The target is a DUF806 family protein from Lactobacillus.

Target sequence: MSTLAKEVADELQNSGIKDIGIVSSYTLPSTGGIADKQNNILVTEVTTVPNEYGSNQFTQTDETIELNIYYGTQKTVPIDTFERSIVSFFTQKNWSLLPYGGHYKDPTTKQLCIDFQFRRRKTWKFKD

Starting nanobody (VHH), numbered sequentially along the chain: EVQLVESGGGLVQAGGSLRLSCAASGSITSDNRLRWYRQAPGKQRELVASIYSGDSTSYVDSVKGRFTISRDNAENTLYLQMNSLKPEDTAVYYCWDRNPGRSNVAYWGQGTQVTVSS

Predicted structure:
Amino acid sequence: MSTLAKEVADELQNSGIKDIGIVSSYTLPSTGGIADKQNNILVTEVTTVPNEYGSNQFTQTDETIELNIYYGTQKTVPIDTFERSIVSFFTQKNWSLLPYGGHYKDPTTKQLCIDFQFRRRKTWKFKD
Amino acid sequence: EVQLVESGGGLVQAGGSLRLSCAASGSITSDNRLRWYRQAPGKQRELVASIYSGDSTSYVDSVKGRFTISRDNAENTLYLQMNSLKPEDTAVYYCWDRNPGRSNVAYWGQGTQVTVSS
């Protein structure tokens, strides 16, 4: 069964956004130990511990995903333009951007990295 | 500056289990974003699991169902329980800490080696 993270990764992979390399929910590709040329993105689903037990009717389920972007060495657009494109792609699909902590660097490769979280209200889930 | 020290790595046969620990020199609060990364030979350092405020978690699909991230804020310690280990899990595992309310700096540990033999 395909995961939410896999579905989102596939949609983003096919978005046409410039400078996207590989978008995956599973693992990023081998690069020979150096930074890739394009921007690689890891997509994960953020899972919360349910606060309610024994629900027996539709509940409105929030879906939350996180993108971890590893910037590549070759850029055809500025980083802020790339990031606006990512955010626009998700907001046009009814995802809301959550607060995030800004850029950081991998201490080995010196790659710039950033994380985005997006949340969306999804199909009512019937329990019991 | 926060110092992070990983422990618990080692050699294990496929199908086995290991529990990694990451001791932090500074306070860990509910606001901290804590992660495990791994770096296999020939690969970039990549995210494995995250734990957030309220103990929500995320995992890459390659480890989902096998690995469990947890933390003990009173002990300033982050954990990764790794079950059903596979040779492709062989890597140096790093813990990572960031408090988004304090700084745009993330702190990394020095890593602990995990080797999974077939």

All structures here, and all judgments of whether a swap strengthens, weakens or preserves binding, are computed rather than measured.

## Mutant 1: Arg35Leu

Computationally, the binder carrying Arg35Leu binds far less favorably than the starting design, which remains the template. Binder Arg35, in CDR1, forms salt bridges with target Glu66 and Asp115 and a hydrogen bond with target Tyr104. Leucine can do none of this, and the mutant has no reliable docked position. The likely cause is that two acidic side chains on the target's strands lose their positive partner.

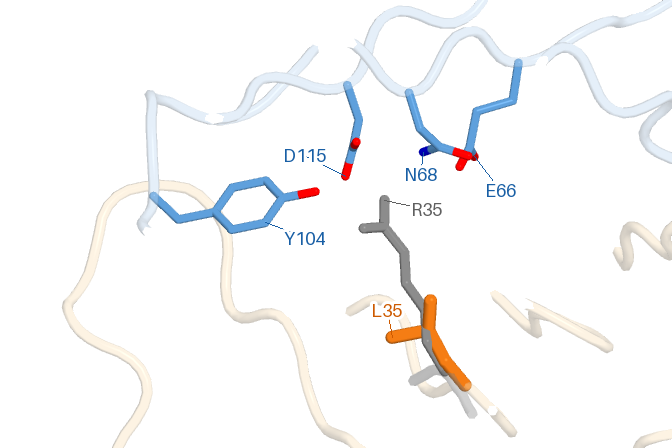
Arg35Leu, with the old side chain in gray, the new one in orange, and target Glu66, Asn68, Tyr104 and Asp115 in blue. The close-ups each come from a single predicted structure, whose polar contacts are dashed; a bond that most other predictions lack is treated as absent in the text.

## Mutant 2: Asp55Glu

According to the prediction, Asp55Glu binds about as well as the template. Binder Asp55, in CDR2, only grazes target Val49. Glutamate keeps the charge and reaches further, also brushing target Thr47 and Thr48, but apparently too lightly to matter. The template keeps aspartate.

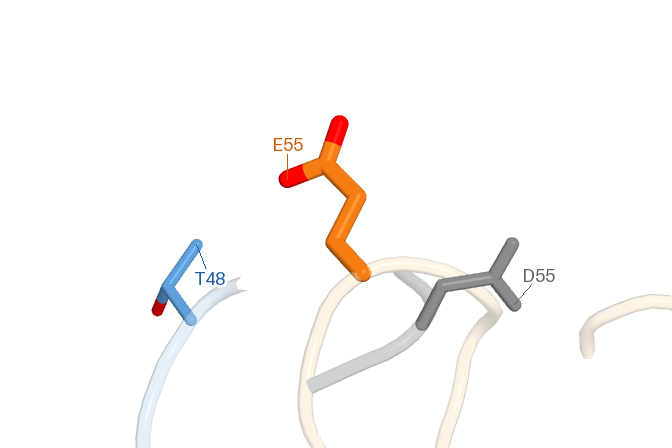
Asp55Glu beside target Thr48.

## Mutant 3: Asp55Phe+Ser58Asp

Asp55Phe+Ser58Asp is expected to weaken binding greatly. In the template's CDR2, Asp55 lies at the rim of the interface, while Ser58 rests against target Val46. The mutant yields no dependable complex. A carboxylate beside that hydrophobic valine could be costly, as could a bulky ring at the rim, but the two effects cannot be separated.

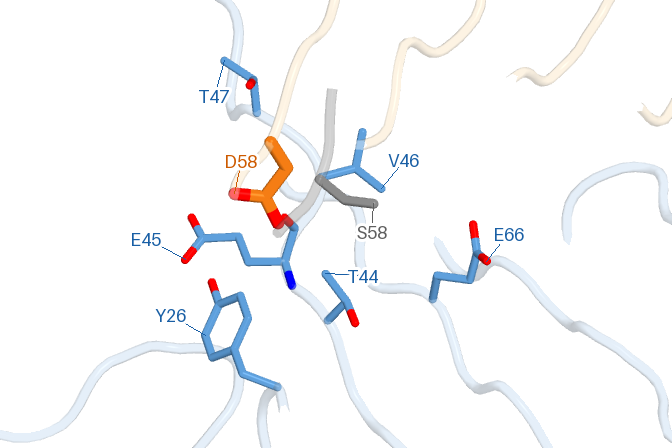
Ser58Asp with nearby target residues, including Glu45, Val46 and Glu66.

## Mutant 4: Arg33Thr+Ser58Thr

With Arg33Thr+Ser58Thr, the binder is predicted to hold the target far more loosely. Threonine cannot replace the salt bridge from binder Arg33, in CDR1, to target Glu66. At binder position 58 it adds a methyl group where serine already meets target Val46. Lost charge, crowding or both may explain why the mutant cannot be placed with confidence.

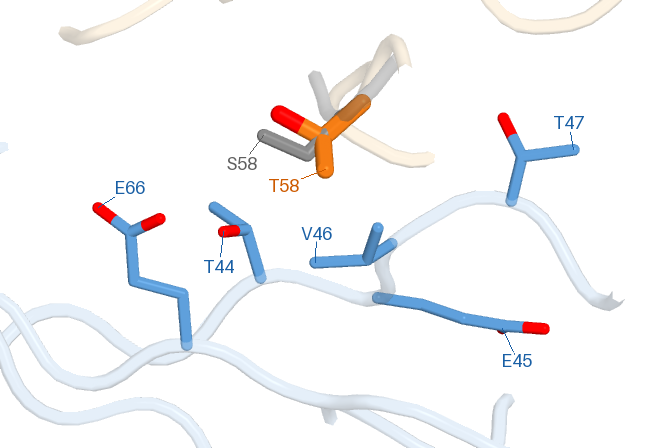
Ser58Thr with target Thr44, Glu45, Val46, Thr47 and Glu66.

## Mutant 5: Ser50Ala

The modelled interface after Ser50Ala is plausibly more stable, and this mutant becomes the template. Binder Ser50, in CDR2, has only a glancing contact with target Glu66, and alanine makes no lasting contact, so no new interaction explains the gain. One possibility is that the swap removes a hydroxyl that lacks a good partner in the complex.

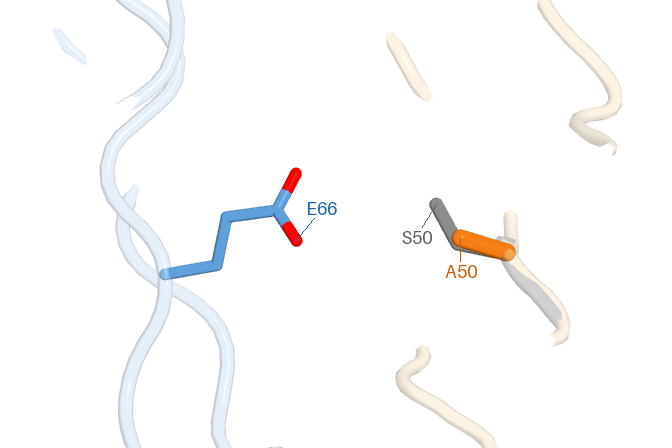
Ser50Ala near target Glu66.

## Mutant 6: Gly101Leu+Val105Asp

The computed verdict on Gly101Leu+Val105Asp is detrimental, and the pair is dropped. Both positions lie in the binder's CDR3, and neither engages the target consistently before or after, so contacts do not explain the loss. Replacing a flexible glycine or adding a charge could alter the loop's shape.

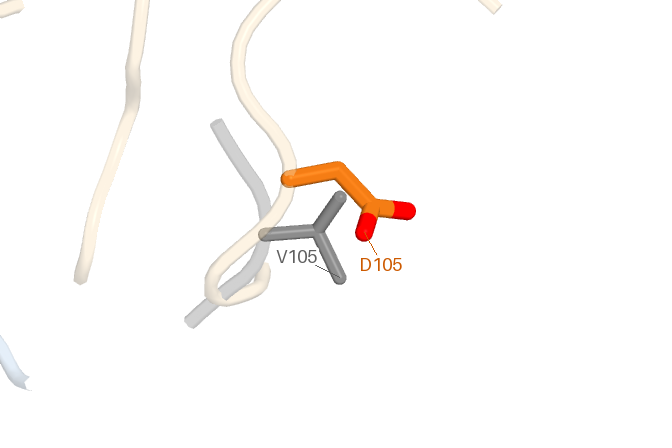
Val105Asp, with no target residue close enough to show.

## Mutant 7: Arg98Tyr

In the calculation, the binder carrying Arg98Tyr compares very unfavorably with the template. Binder Arg98, in CDR3, hydrogen-bonds to the backbone of target Gly101, Gly102 and His103 and lies against target Gly101 and Tyr104. Tyrosine keeps none of this, and a new contact between binder Gln44 and target Thr31 does not compensate. Arginine's reach and multiple hydrogen-bond donors probably suit the accessible backbone of this target loop.

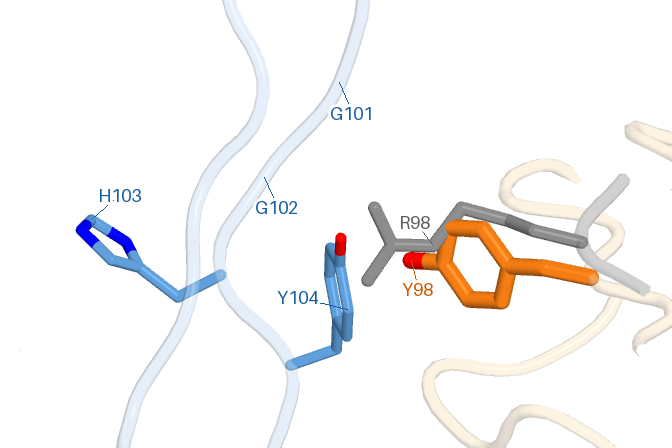
Arg98Tyr with target Gly101, Gly102, His103 and Tyr104.

## Mutant 8: Ser56Ala+Ser58Ala

According to the prediction, Ser56Ala+Ser58Ala binds far worse than the template. These CDR2 serines sit against target Thr48 and Val46, respectively, and the alanines do the same, leaving the loss unexplained by contacts. One or both hydroxyls may help organize the stretch around binder Thr57, whose backbone pairs with that of target Thr47.

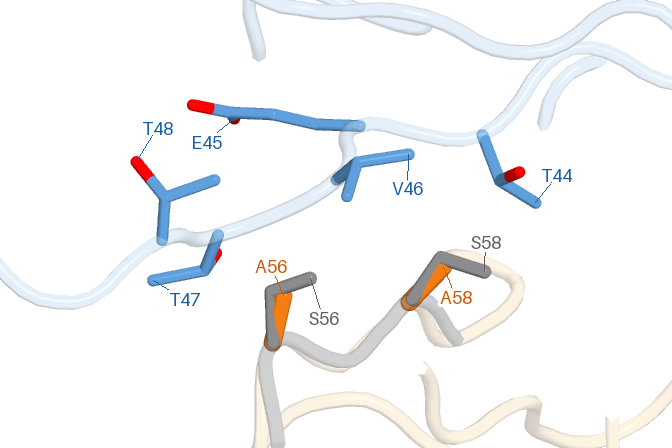
Ser56Ala+Ser58Ala along target Thr44 through Thr48.

## Mutant 9: Arg35Thr+Ser56Thr

Arg35Thr+Ser56Thr is expected to weaken binding severely. No convincing bound arrangement emerges. Threonine is short and uncharged, so it cannot reproduce the bridges from binder Arg35 to target Glu66 and Asp115. Given Arg35Leu, that loss is probably sufficient, and the effect of a branched binder residue 56 beside target Thr48 remains unknown.

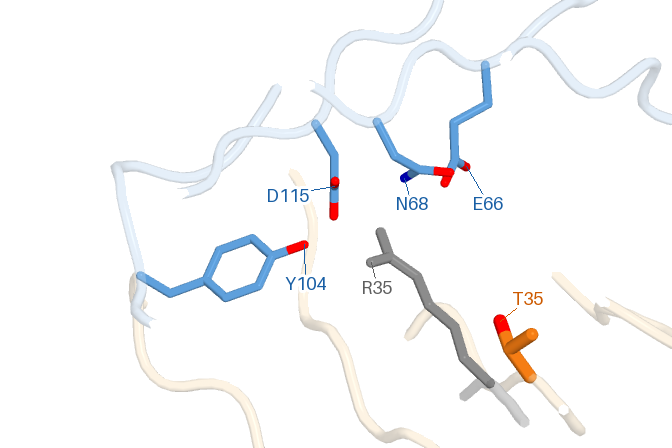
Arg35Thr with target Glu66, Asn68, Tyr104 and Asp115.

## Mutant 10: Arg98Asn

With Arg98Asn, the modelled binder holds the target much more loosely. Asparagine can donate hydrogen bonds, yet it forms no stable contact, probably because it is too short to reach the backbone of target Gly101 through His103. As with tyrosine, binder Gln44 picks up a contact with target Thr31 that does not offset the loss.

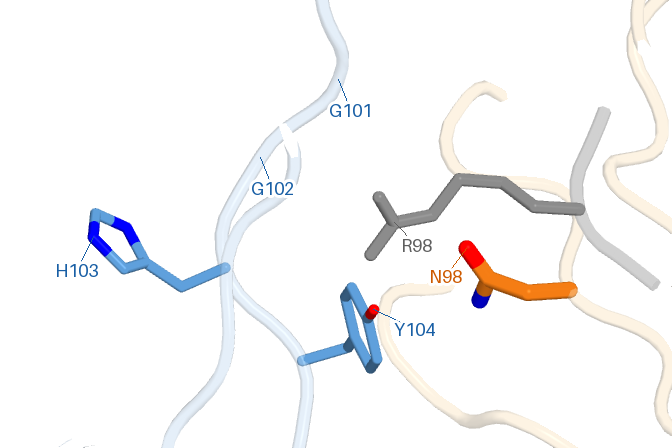
Arg98Asn with target Gly101 through Tyr104.

## Mutant 11: Tyr52His

After Tyr52His, the predicted interface is far less stable. Binder Tyr52, in CDR2, lies against target Val46 and Glu66 and hydrogen-bonds to the latter. Histidine keeps the valine contact and the hydrogen bond, and adds a bond to target Gln117, but no longer packs against the glutamate.

The binder also shifts. Its framework residues Lys43 and Val60 lose contact with target Ser30 and Leu42, respectively, and its Asp61 loses a backbone hydrogen bond with target Ser25. The smaller ring may satisfy its local partners only at the expense of the wider fit.

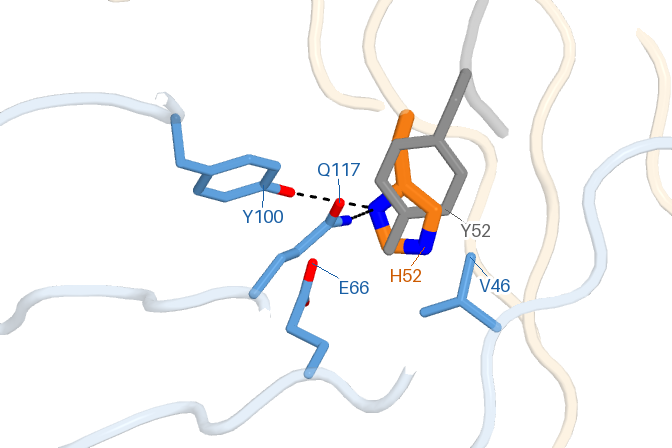
Tyr52His with target Val46, Glu66, Tyr100 and Gln117.

## Mutant 12: Arg98Ser

The computed verdict on Arg98Ser is strongly detrimental. The binder's placement becomes uncertain, and serine is presumably much too short to bond with target Gly101 through His103 as arginine does. Together with tyrosine and asparagine, it suggests that a polar group alone is not enough at binder position 98.

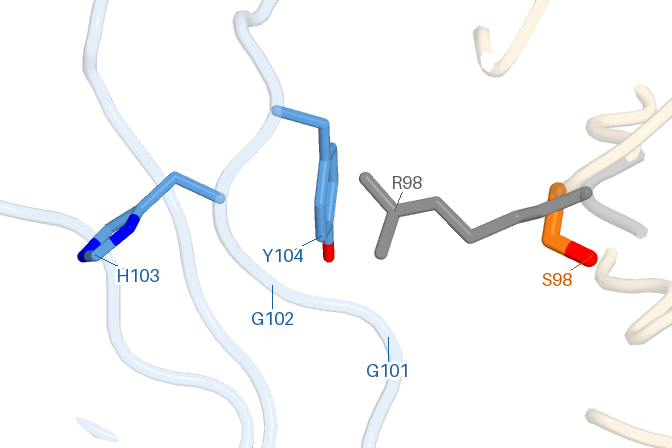
Arg98Ser laid onto the template's pose, with target Gly101 through Tyr104.

## Mutant 13: Arg35Lys+Tyr59Trp

Computationally, the binder carrying Arg35Lys+Tyr59Trp binds far less favorably than the template. There is no trustworthy complex to inspect. Lysine retains the charge but lacks the broad, flat guanidinium group that probably lets binder Arg35 engage target Glu66, Asp115 and Tyr104 together. Tryptophan adds bulk in CDR2, where binder Tyr59 only skims target Thr44 and Glu45. Either swap could be responsible, so lysine alone is not ruled out.

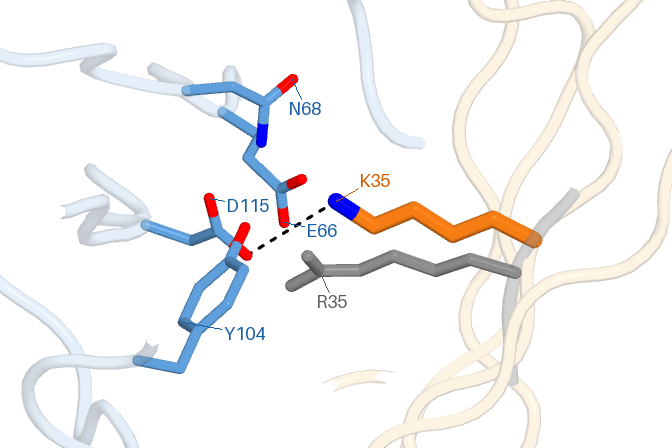
Arg35Lys with target Glu66, Asn68, Tyr104 and Asp115.

## Mutant 14: Ser30Asp+Arg102Gly

According to the prediction, Ser30Asp+Arg102Gly binds better than the template, and both swaps are carried forward alongside Ser50Ala. Binder positions 30 in CDR1 and 102 in CDR3 have no persistent target contact before or after, so the gain appears indirect. Glycine may let CDR3 settle more comfortably, or the lower net charge may help, but neither swap can be credited alone.

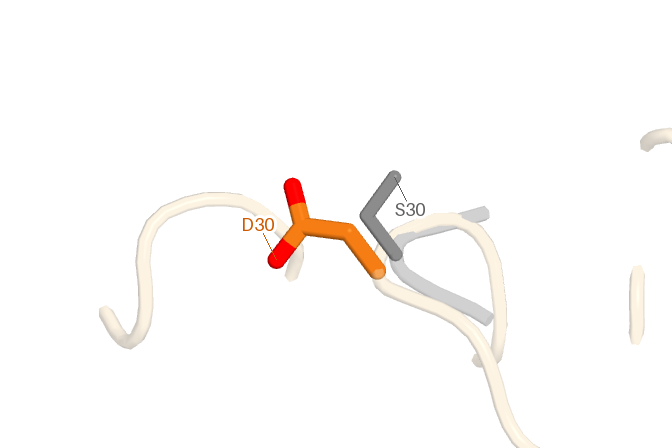
Ser30Asp, with no target residue near enough to show.

## Mutant 15: Asn104Asp+Val105Asp

Asn104Asp+Val105Asp is expected to weaken binding sharply relative to the new template. Neither original CDR3 residue holds the target, and of the replacements only binder Asp104 brushes it, at target His103 and Tyr104. Binder Arg98 gains contact with target Tyr104, but binder Ala106 and Trp108 both lose theirs, and Trp108 also loses its hydrogen bond to the backbone of target Lys105. Two adjacent negative charges may rearrange the loop and loosen the packing around that tyrosine.

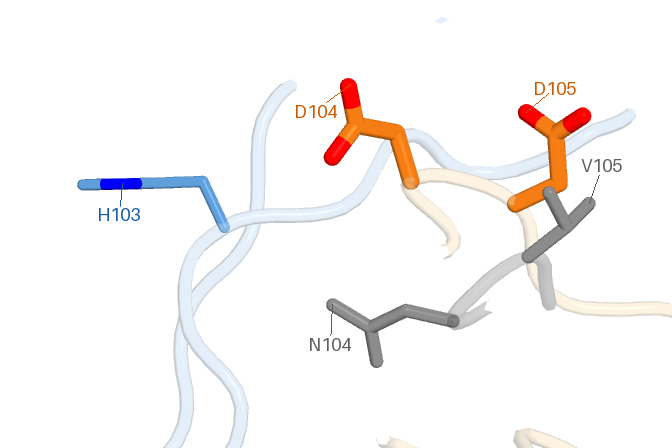
Asn104Asp+Val105Asp near target His103, with the template laid onto the mutant's pose.

## Mutant 16: Ser56Ala+Ser58Ala

On the current template, Ser56Ala+Ser58Ala gives a binder predicted to hold the target far more loosely. The alanines again preserve the contacts with target Thr48 and Val46. This time, binder framework residues Gln44, Arg45 and Trp108 lose their packing against target Leu28, Pro107 and Tyr104, respectively. A large loss on both templates suggests that at least one serine helps seat the binder.

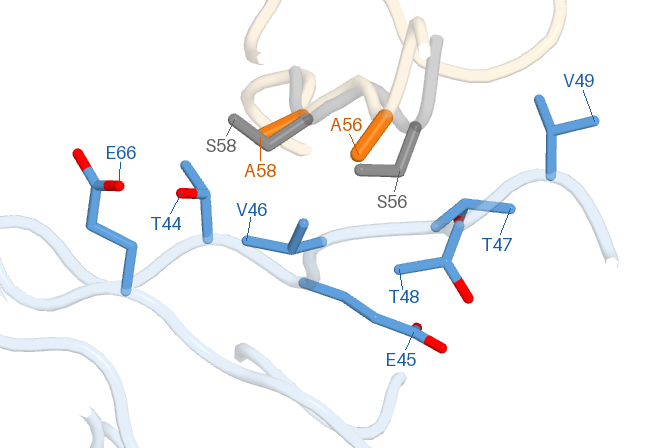
Ser56Ala+Ser58Ala with target Thr44 through Val49 and Glu66.

## Mutant 17: Tyr52Asp+Arg98Thr

The modelled interface after Tyr52Asp+Arg98Thr is much less stable, with no well-defined binding mode. In the template, binder Tyr52 lies against target Val46, Glu66 and Tyr100, while binder Arg98 rests on target Gly101 and Gly102 and bonds to the latter's backbone. Aspartate removes the ring and would put a negative charge near target Glu66, and threonine lacks arginine's reach. Single swaps at each position are already costly, so both probably contribute.

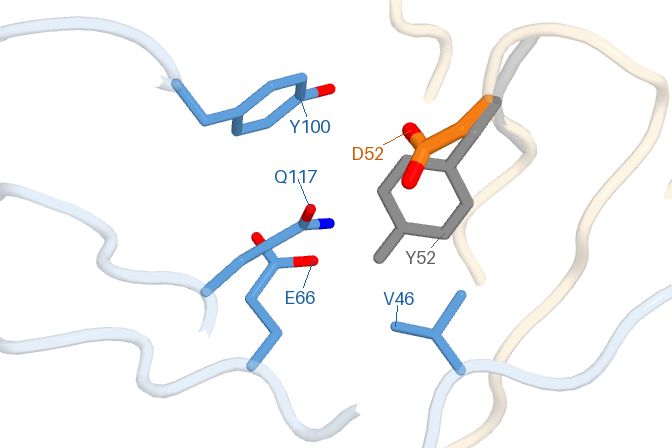
Tyr52Asp laid onto the template's pose, with target Val46, Glu66, Tyr100 and Gln117.

## Mutant 18: Gly101Leu

The computed verdict on Gly101Leu is strongly detrimental, and the template stands. Neither residue at this CDR3 position maintains contact with the target, and the lost packing of binder Gln44 against target Leu28 hardly explains so large an effect. Glycine may permit a loop shape that leucine disfavors. That would also fit the milder loss with Gly101Leu+Val105Asp, although the templates differ.

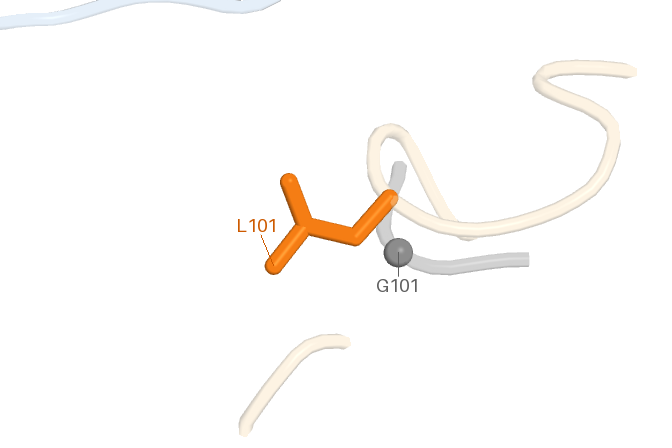
Gly101Leu, with the template laid onto the mutant's pose and no target residue close enough to show.

## The best design and what the target favors

The best design carries Ser30Asp+Ser50Ala+Arg102Gly and is predicted to bind far better than the starting nanobody, with a confidently modelled interface.

Final sequence: EVQLVESGGGLVQAGGSLRLSCAASGSITDDNRLRWYRQAPGKQRELVAAIYSGDSTSYVDSVKGRFTISRDNAENTLYLQMNSLKPEDTAVYYCWDRNPGGSNVAYWGQGTQVTVSS

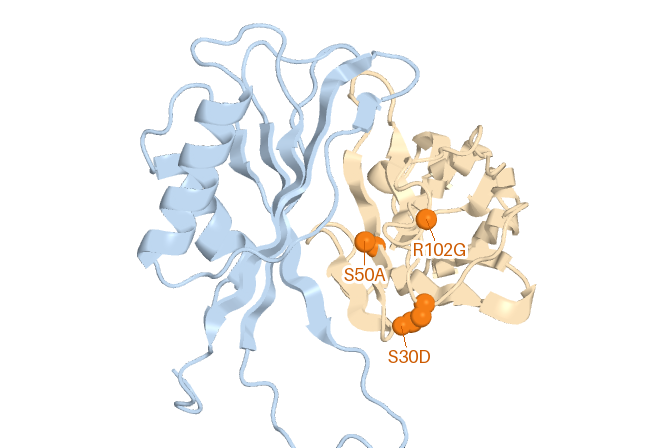
The whole final complex, with the target in pale blue, the binder in pale orange and the Ser30Asp+Ser50Ala+Arg102Gly changes as orange spheres.

The predictions favor arginine at binder position 35 to pair with target Glu66 and Asp115, and another at position 98 to reach the backbone around target Gly102. At binder position 52 they favor tyrosine, whose ring meets target Val46 and Tyr100 and which also hydrogen-bonds to target Glu66. They support keeping binder Ser56 and Ser58 along the target's Val46 to Thr48 strand, though neither is tested alone. The same caveat applies to binder Arg33, which ends up against target Tyr100 instead of bridging to target Glu66.

Much of the modelled interface rests on residues that are never swapped, so their tolerance is unknown. Binder framework residues Gly42 through Leu47 and Val60 through Ser62 supply many contacts, notably with the target loop from Ser25 to Gly33. Binder Arg45 and Lys64 form salt bridges with target Asp106 and Glu45, respectively, and binder Tyr37, Trp96, Ala106 and Trp108 gather around target Tyr104.

The predicted gains come from positions with little or no direct contact: alanine at binder position 50, and aspartate at 30 together with glycine at 102. Such positions are not all free to change, since leucine at binder position 101 and paired aspartates at 104 and 105 are strongly disfavored. Above all, the predictions argue against trading binder Arg35 or Arg98 for uncharged side chains, shrinking its Tyr52, or removing the hydroxyls from both its Ser56 and Ser58.